Mutating a minibinder against a Streptomyces hydrolase

The target is a hydrolase from Streptomyces, possibly one domain of it: MTEHHHEHGWTRLGTEIAHEGPHLTVHRDRVVQPHGAEGTYEHVEMADGARIVMVDGRRRVAFVEDAFYPLGARLLHVPGGAIGKGEDPLDAARRECEEETGWCPRELRHLTAFHPLPSRTAAVVHLYLAMDLFRGTVRRDPTEAGMTLRWLPFEEAVDAVRSGEISEAASVIGVLLAERALTP

The starting binder has 69 residues: MSRYERILADAIENIRYEEELAAESEESAENGGLFTEEDLINKLRGGLAFGGLKPTEEQLQAAYERLKQ

Predicted complex (target, then binder):
């Protein structure tokens, strides 16, 4: 056993639940930092997410615009939501496409997975590319949920990412990865 | 063009685009096809509300008639 592996990691000395709610749990741990200092570390347990770049046959990307309570602002973002307990990420992505937009993909493939805020949560976001879209049988209207569905030409979506008009992390990453995946 | 007219025109354009998408797919036609009047009015209400407008039912009916033109 080498000190290198031990010294590179954090050590958890204890943990407590500072808050437990239906959407997240806040843990407060007593820790030893990688270089030996004792302290506390607050971190959040929350569901993993599935987000989907949905591209139609005219190379337009689906966005929903949603009001985010912590920001006090509305943002455009790609559809998606929490992955349920025991739910396969791919199944969640397919479900979220129909639930959030009314559109279903015949082709759905994994783009990447990323950590949106690793200093505060271990939660992972799985990003998918959805193509060959058709209208599903479930008619969920996003406007009744306070969201508006928008279809942007891919080039405009990329421009909006570059200008900061699209600033939601999965949307930024997803649009750029989808652009690369679709370039001959 | 007034602020109201721009917001309404954008909402209508978005809806018409979605109708085009639905019409282009065989599976979409099998799954119930185009949007109902209720669907379209709800989409108009949402699009106008997104623009910061609180349309009356009379305004929504007029918007719907414009959408169908």
């Amino acid at each position: 056993m080498t000190e290198h592996h031990h010294e590179h990691g954090w050590t958890r000395l204890g943990t407590e639940i500072a808050h437990e709610g239906p959407h997240l749990t806040v843990h407060r741990d007593r820790v030893v930092q990688p270089h030996g200092a004792e302290g506390t570390y607050e971190h959040v347990e929350m569901a993993d997410g599935a987000r989907i770049v949905m591209v139609d046959g005219r190379r337009r990307v689906a966005f929903v615009e949603d009001a985010f309570y912590p920001l006090g602002a509305r943002l455009l973002h790609v559809p998606g939501g929490a992955i349920g307990k025991g739910e396969d990420p791919l199944d969640a992505a397919r479900r979220e496409c129909e639930e959030e937009t009314g559109w279903c993909p015949r082709e759905l493939r994994h783009l990447t997975a990323f950590h949106p805020l690793p200093s505060r949560t271990a939660a992972v976001v799985h990003l998918y590319l959805a193509m060959d879209l058709f209208r599903g049988t479930v008619r969920r209207d996003p406007t009744e949920a306070g969201m508006t569905l928008r279809w942007l030409p891919f080039e405009e979506a990329v421009d909006a990412v570059r200008s900061g008009e699209i600033s939601e992390a999965a949307s930024v990453i997803g649009v750029l990865l989808a652009e690369r995946a679709l370039t001959p | 063009m007034s602020r109201y007219e721009r917001i309404l025109a954008d909402a209508i354009e978005n809806i018409r685009y979605e109708e085009e998408l639905a019409a282009e797919s065989e599976e979409s036609a099998e799954n119930g096809g185009l949007f109902t009047e209720e669907d379209l009015i709800n989409k108009l209400r949402g699009g106008l509300a997104f623009g910061g407008l609180k349309p009356t039912e009379e305004q929504l009916q007029a918007a719907y008639e414009r959408l169908k033109q």

All structures and binding outcomes here are computed, and none has been measured.

1. With L21I and A22L, the design ranks about level with the starting binder, which stays the running best. Both mutations lie in the binder's first helix, where one rearranges a hydrophobic side chain and the other enlarges one. Neither binder settles into a reliable position on the target, so there are no contacts to compare.

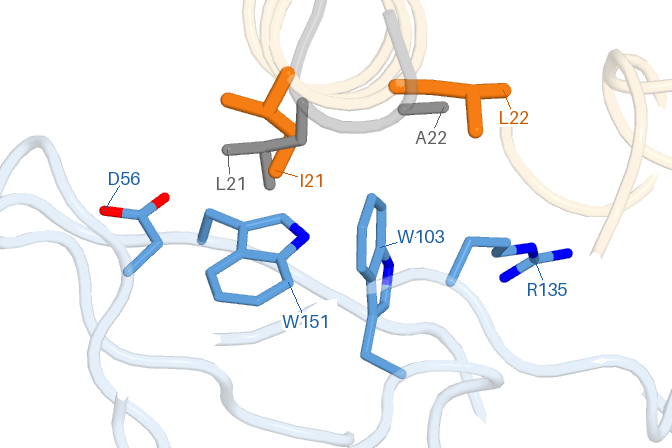
L21I and A22L near target D56, W103, R135 and W151, with old side chains in gray, new ones in orange and target residues in blue. Dashes in these pictures mark polar contacts in a single prediction; the description keeps to bonds found in a majority of the models.

2. E18M, E27Q and K43P together rank lower than the start. They remove a charge from each of the first three helices, and proline, which lacks a backbone NH, tends to disrupt a helix. That may matter at position 43, but the binder's placement remains uncertain and the cause cannot be traced.

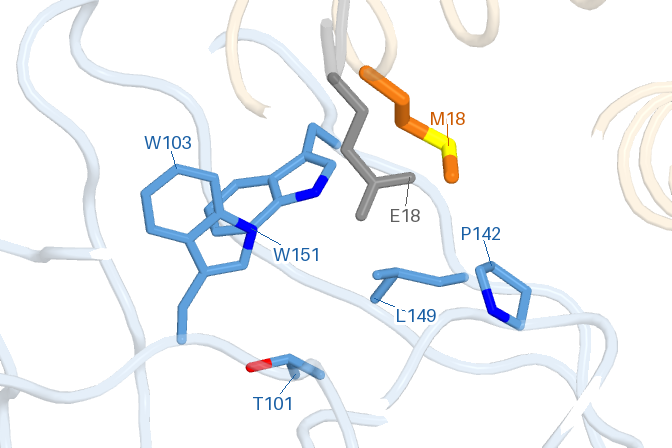
E18M with target T101, W103, P142, L149 and W151.

3. The pair L21T and G46D also ranks lower. Threonine shortens a hydrophobic side chain in the first helix and makes it more polar, while aspartate adds charge to the third. Without a dependable model of the complex, contacts offer no explanation.

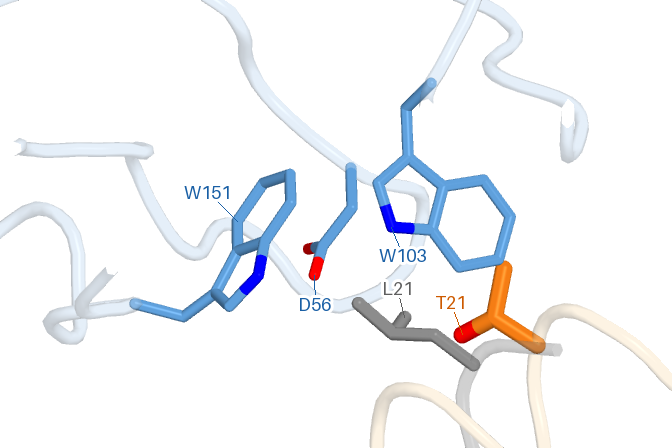
L21T beside target D56, W103 and W151.

4. Combining E18L with N31Y gives a lower rank than the start. Polar side chains in the first and second helices give way to a hydrophobic leucine and a bulky tyrosine. The added nonpolar surface does not produce a well-defined interface.

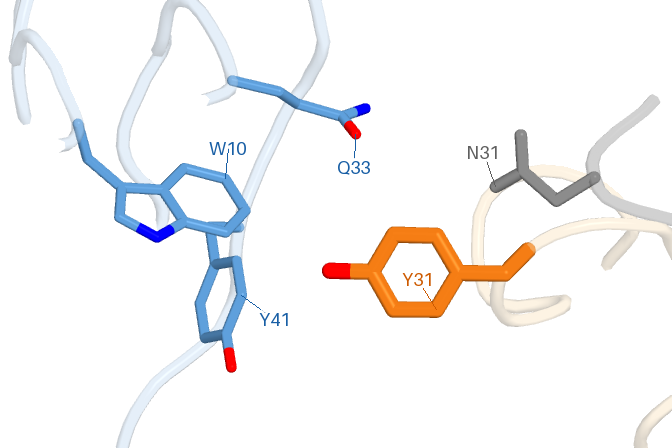
N31Y with target W10, Q33 and Y41, the old binder laid onto the new pose.

5. A design carrying Y17L, N31D and G32Y ranks lower. The first helix loses an aromatic ring, the second gains a negative charge, and the loop after it loses a flexible glycine. How this binder sits on the target is still unresolved.

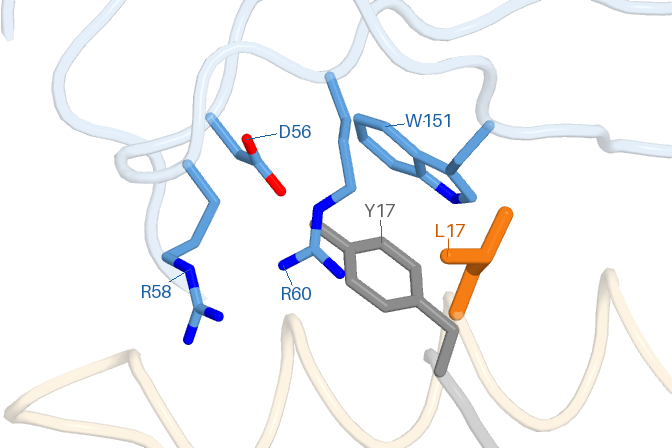
Y17L among target D56, R58, R60 and W151.

6. E24T and D39E leave the rank essentially unchanged. Here the model does show contacts: binder E39, in the third helix, forms salt bridges with target R135 and R139, while T24, in the first, has no lasting partner. Glutamate reaches farther than aspartate and suits these positively charged arginines, but the pairing brings no overall gain. The start remains the running best.

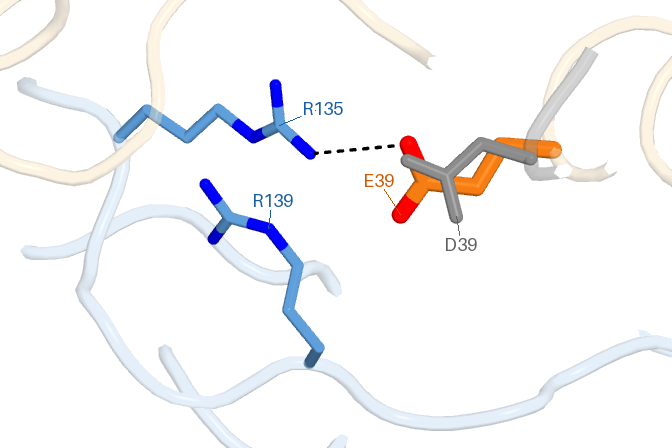
D39E with target R135 and R139.

7. With Y17M, L21K and E27R, the design ranks lower. The mutations remove a ring from the first helix, put a charge on its hydrophobic position 21, and reverse a charge in the second helix. The binder becomes more positive, but no trustworthy placement shows whether that is the trouble.

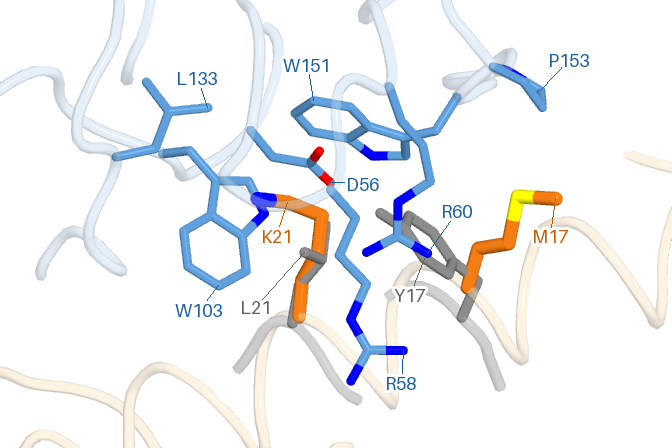
L21K and Y17M with target D56, R58, R60, W103, L133, W151 and P153.

8. A11I, F35P and L44I rank much the same as the start and are not kept. They put β-branched isoleucines into the first and third helices and a rigid proline into a loop. The docking stays uncertain, so the tie says little about what these positions prefer.

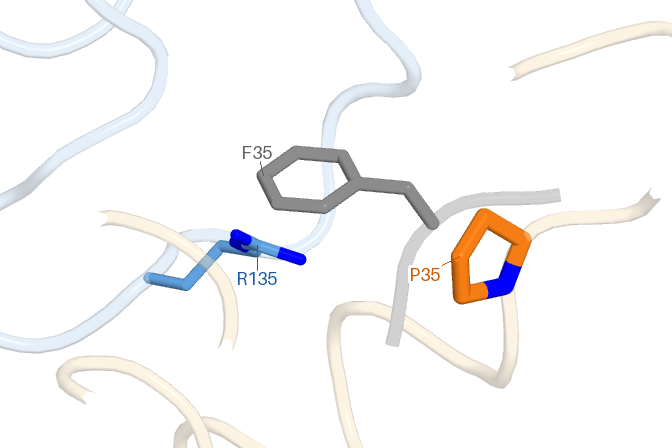
F35P next to target R135.

9. The set Y17G, E18Q and N42S ranks lower. Glycine strips away a side chain and usually destabilizes a helix, glutamine neutralizes the neighboring acid, and serine shortens a polar side chain in the third helix. Again, there is no reliable interface to interpret.

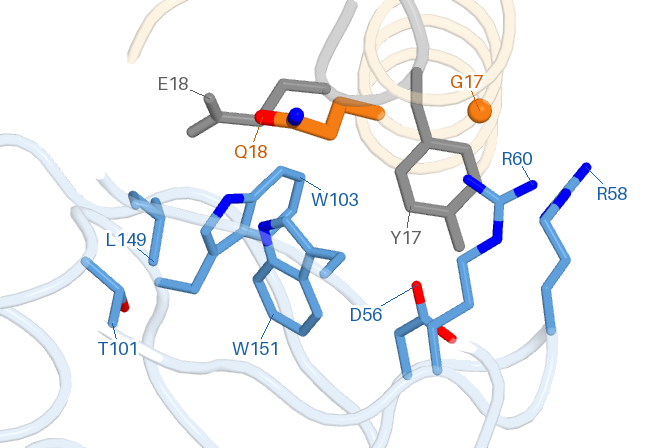
Y17G and E18Q with target D56, R58, R60, T101, W103, L149 and W151.

10. With G47S and A49E, the design ranks far higher and becomes the running best. Both mutations are in the third helix, and the binder now has a well-defined position on the target. The hydroxyl of binder S47, which glycine lacks, allows a hydrogen bond to the carboxylate of target E65. Binder E49 hydrogen-bonds through its backbone to target R74, which like E65 lies in a strand.

These bonds may anchor the third helix, and replacing glycine may also steady it. Because E49 uses its backbone, the bond does not show that its charge is needed. The mutations arrive together, so neither can take the credit alone.

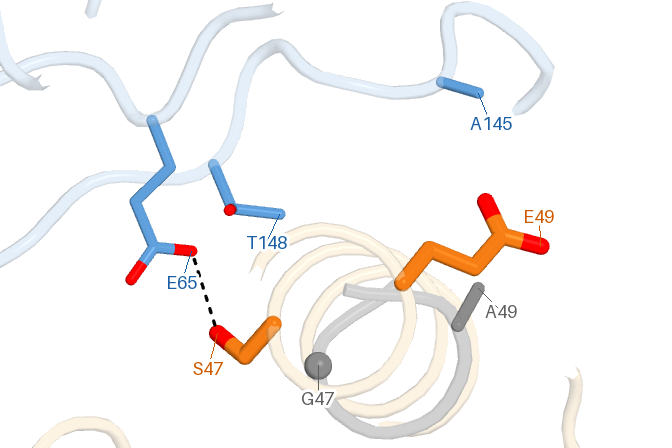
G47S and A49E with target E65, A145 and T148.

11. Adding E18Y and N31F to the new running best makes it rank far lower. Before the change, binder E18 hydrogen-bonds to target W103 and rests against both W103 and W151. Binder N31 hydrogen-bonds to the backbone of target R135 and lies against G136 and T137, in the same loop. Afterward, the binder has no reliable placement. Phenylalanine cannot make a side-chain hydrogen bond, and either new ring may be too large for a site that fits a smaller polar group.

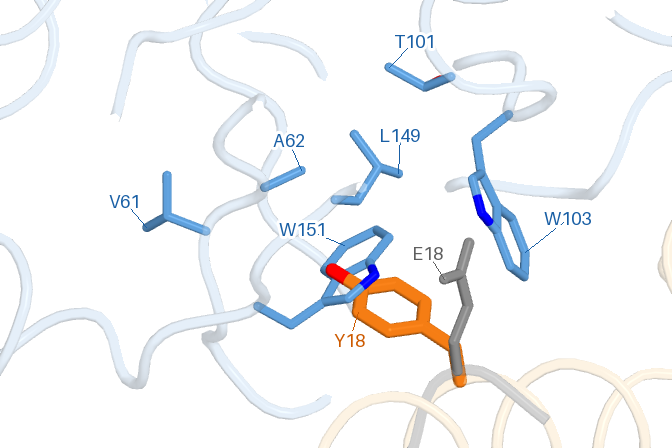
E18Y with target V61, A62, T101, W103, L149 and W151, the variant laid onto the earlier design's pose.

12. E18D, L21A and S28N likewise rank far below the running best, and the defined interface disappears. Aspartate keeps the charge of binder E18 but may be too short to reach target W103. Alanine removes most of binder L21, which lies against target D56, W103 and W151, so it probably leaves the tryptophans less covered. In the second helix, binder S28 hydrogen-bonds to the backbone of target R135, and the larger asparagine may not reproduce that geometry. Any of these could contribute.

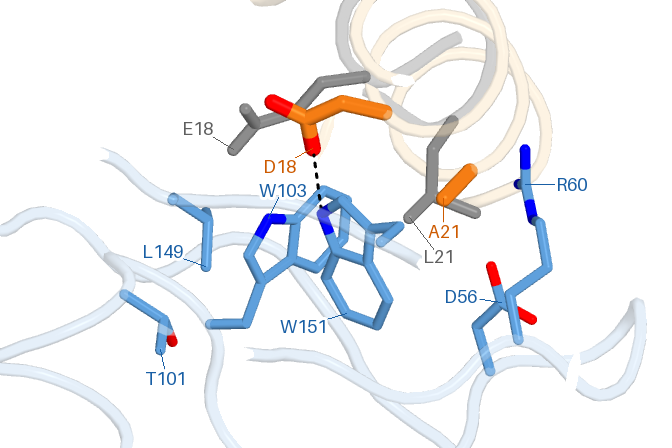
E18D and L21A with target D56, R60, T101, W103, L149 and W151.

13. The rank is lower with E27Q and G32A. Binder E27 forms a salt bridge with target R106 and leans on F134, whereas the neutral Q27 keeps no stable contact. In the binder's loop, G32 has no regular partner, and A32 only grazes target R135 and G136. Binder S28 also loses its hydrogen bond and packing with target R135, and N31 comes away from target G136. The missing charge is a plausible cause, though alanine could also disturb a loop that relies on glycine's flexibility.

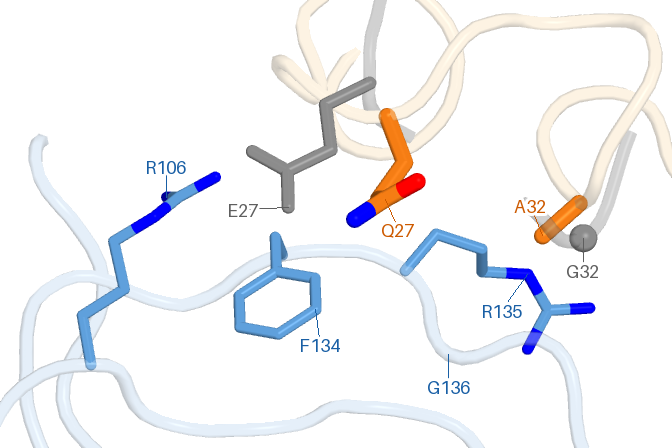
E27Q and G32A with target R106, F134, R135 and G136.

14. S28T, A29V and N42F rank higher and join G47S and A49E in the running best. Binder T28 keeps serine's hydrogen bond to the backbone of target R135, along with its packing there. Position 29 stays clear of the target as either alanine or valine. In the third helix, N42 hydrogen-bonds to the backbone of target P142 and rests on that residue, while F42 sits against target A145 instead.

A ring against alanine's methyl group is a good hydrophobic match, which may outweigh the lost hydrogen bond and a lost contact between binder N31 and target T137. Threonine and valine could contribute too, since no design separates the mutations.

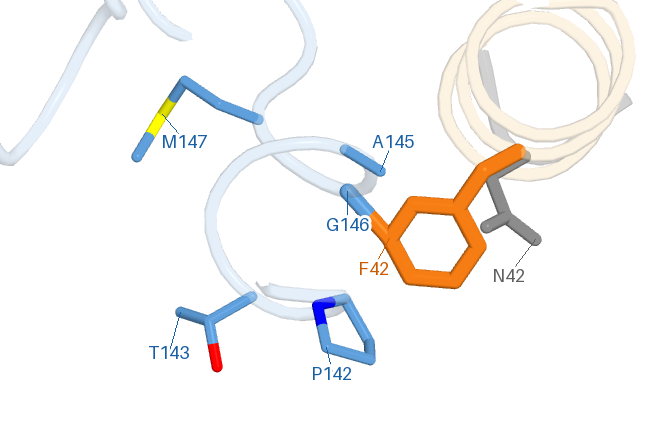
N42F with target P142, T143, A145, G146 and M147.

15. With E20M and E49R, the design ranks far lower than the running best. Binder E20 forms a salt bridge with target R58, but the uncharged M20 merely lies against it. Binder E49 by now only brushes target R74, and R49 has no consistent contact, perhaps because like charges repel.

The whole binder also shifts. Its N14 loses hydrogen bonds to the backbone of target L149 and W151, and its packing on R150. New contacts do not compensate: binder L34 makes a backbone hydrogen bond to target R135, and binder D39 forms salt bridges with target R135 and R139.

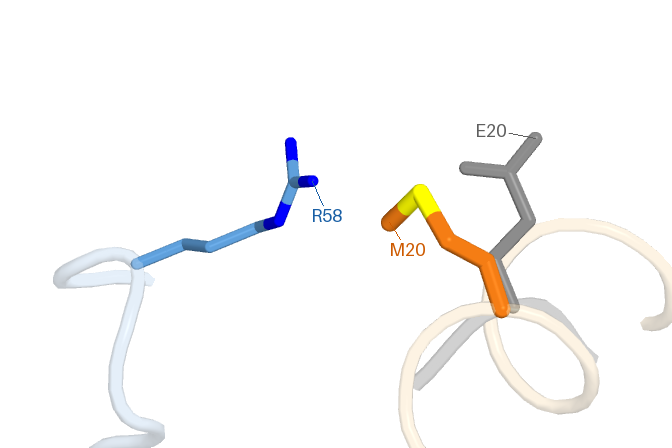
E20M beside target R58.

16. S25L and N31I send the rank far lower. Binder S25, in the loop between the first two helices, only lightly touches target L133 and F134, while N31 hydrogen-bonds to the backbone of target R135 and rests on G136. With both made hydrophobic, the binder loses its defined position. Isoleucine cannot replace asparagine's hydrogen bond, and leucine may crowd the target loop.

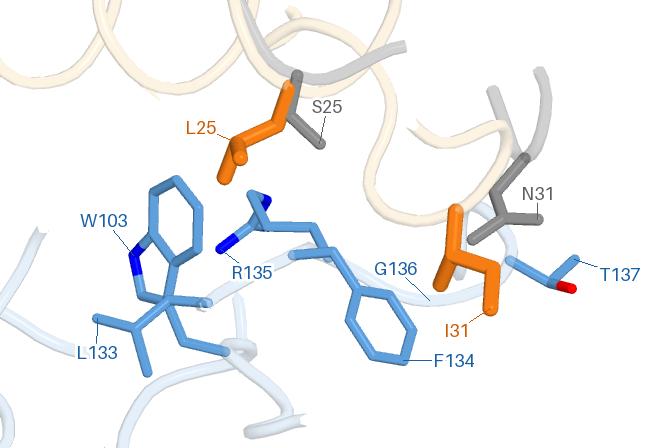
N31I and S25L with target W103, L133, F134, R135, G136 and T137, the variant laid onto the earlier design's pose.

The best overall is design 14, which carries S28T, A29V, N42F, G47S and A49E. It ranks far higher than the start, and its interface is predicted with confidence: MSRYERILADAIENIRYEEELAAESEETVENGGLFTEEDLIFKLRGSLEFGGLKPTEEQLQAAYERLKQ

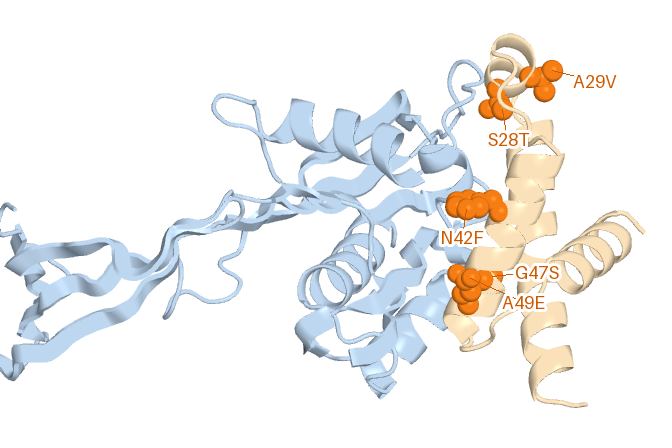
The final complex, with the target in pale blue, the binder in pale orange and side chains that differ from the start as orange spheres.

On the first helix, the predictions favor a mix of hydrophobic and polar side chains around the target's tryptophans. Binder L21 covers target W103 and W151, A22 rests on W103, and E18 hydrogen-bonds to W103. Binder Y17 lays its ring against target R58, R60 and W151 and hydrogen-bonds to D56. Acidic E20 and E24 pair with target R58, while N14 hydrogen-bonds to the backbone of the neighboring target strand.

On the second helix, they favor an acid at 27 for target R106, and compact hydrogen-bonding side chains at 28 and 31 for the backbone of target R135. Binder G33 and F35 also meet that arginine. On the third helix, the favored design has phenylalanine at 42 against target A145, lysine at 43 bonding to the backbone of target M147, serine at 47 for target E65, and glutamate at 49. Binder F50 nestles among target E65, D66 and R74 to L76, though it is never mutated.

The predictions disfavor designs that replace Y17, E18 or N31, shorten or charge L21, or remove the negative charge at 20, 27 or 49. Each such mutation comes with others, and some are tried only before the binder has a defined position, so these warnings are inferences. The safest reading is to preserve the acids that face target arginines and the polar groups that meet the target's backbone, and to keep hydrophobic bulk where it has a nonpolar partner.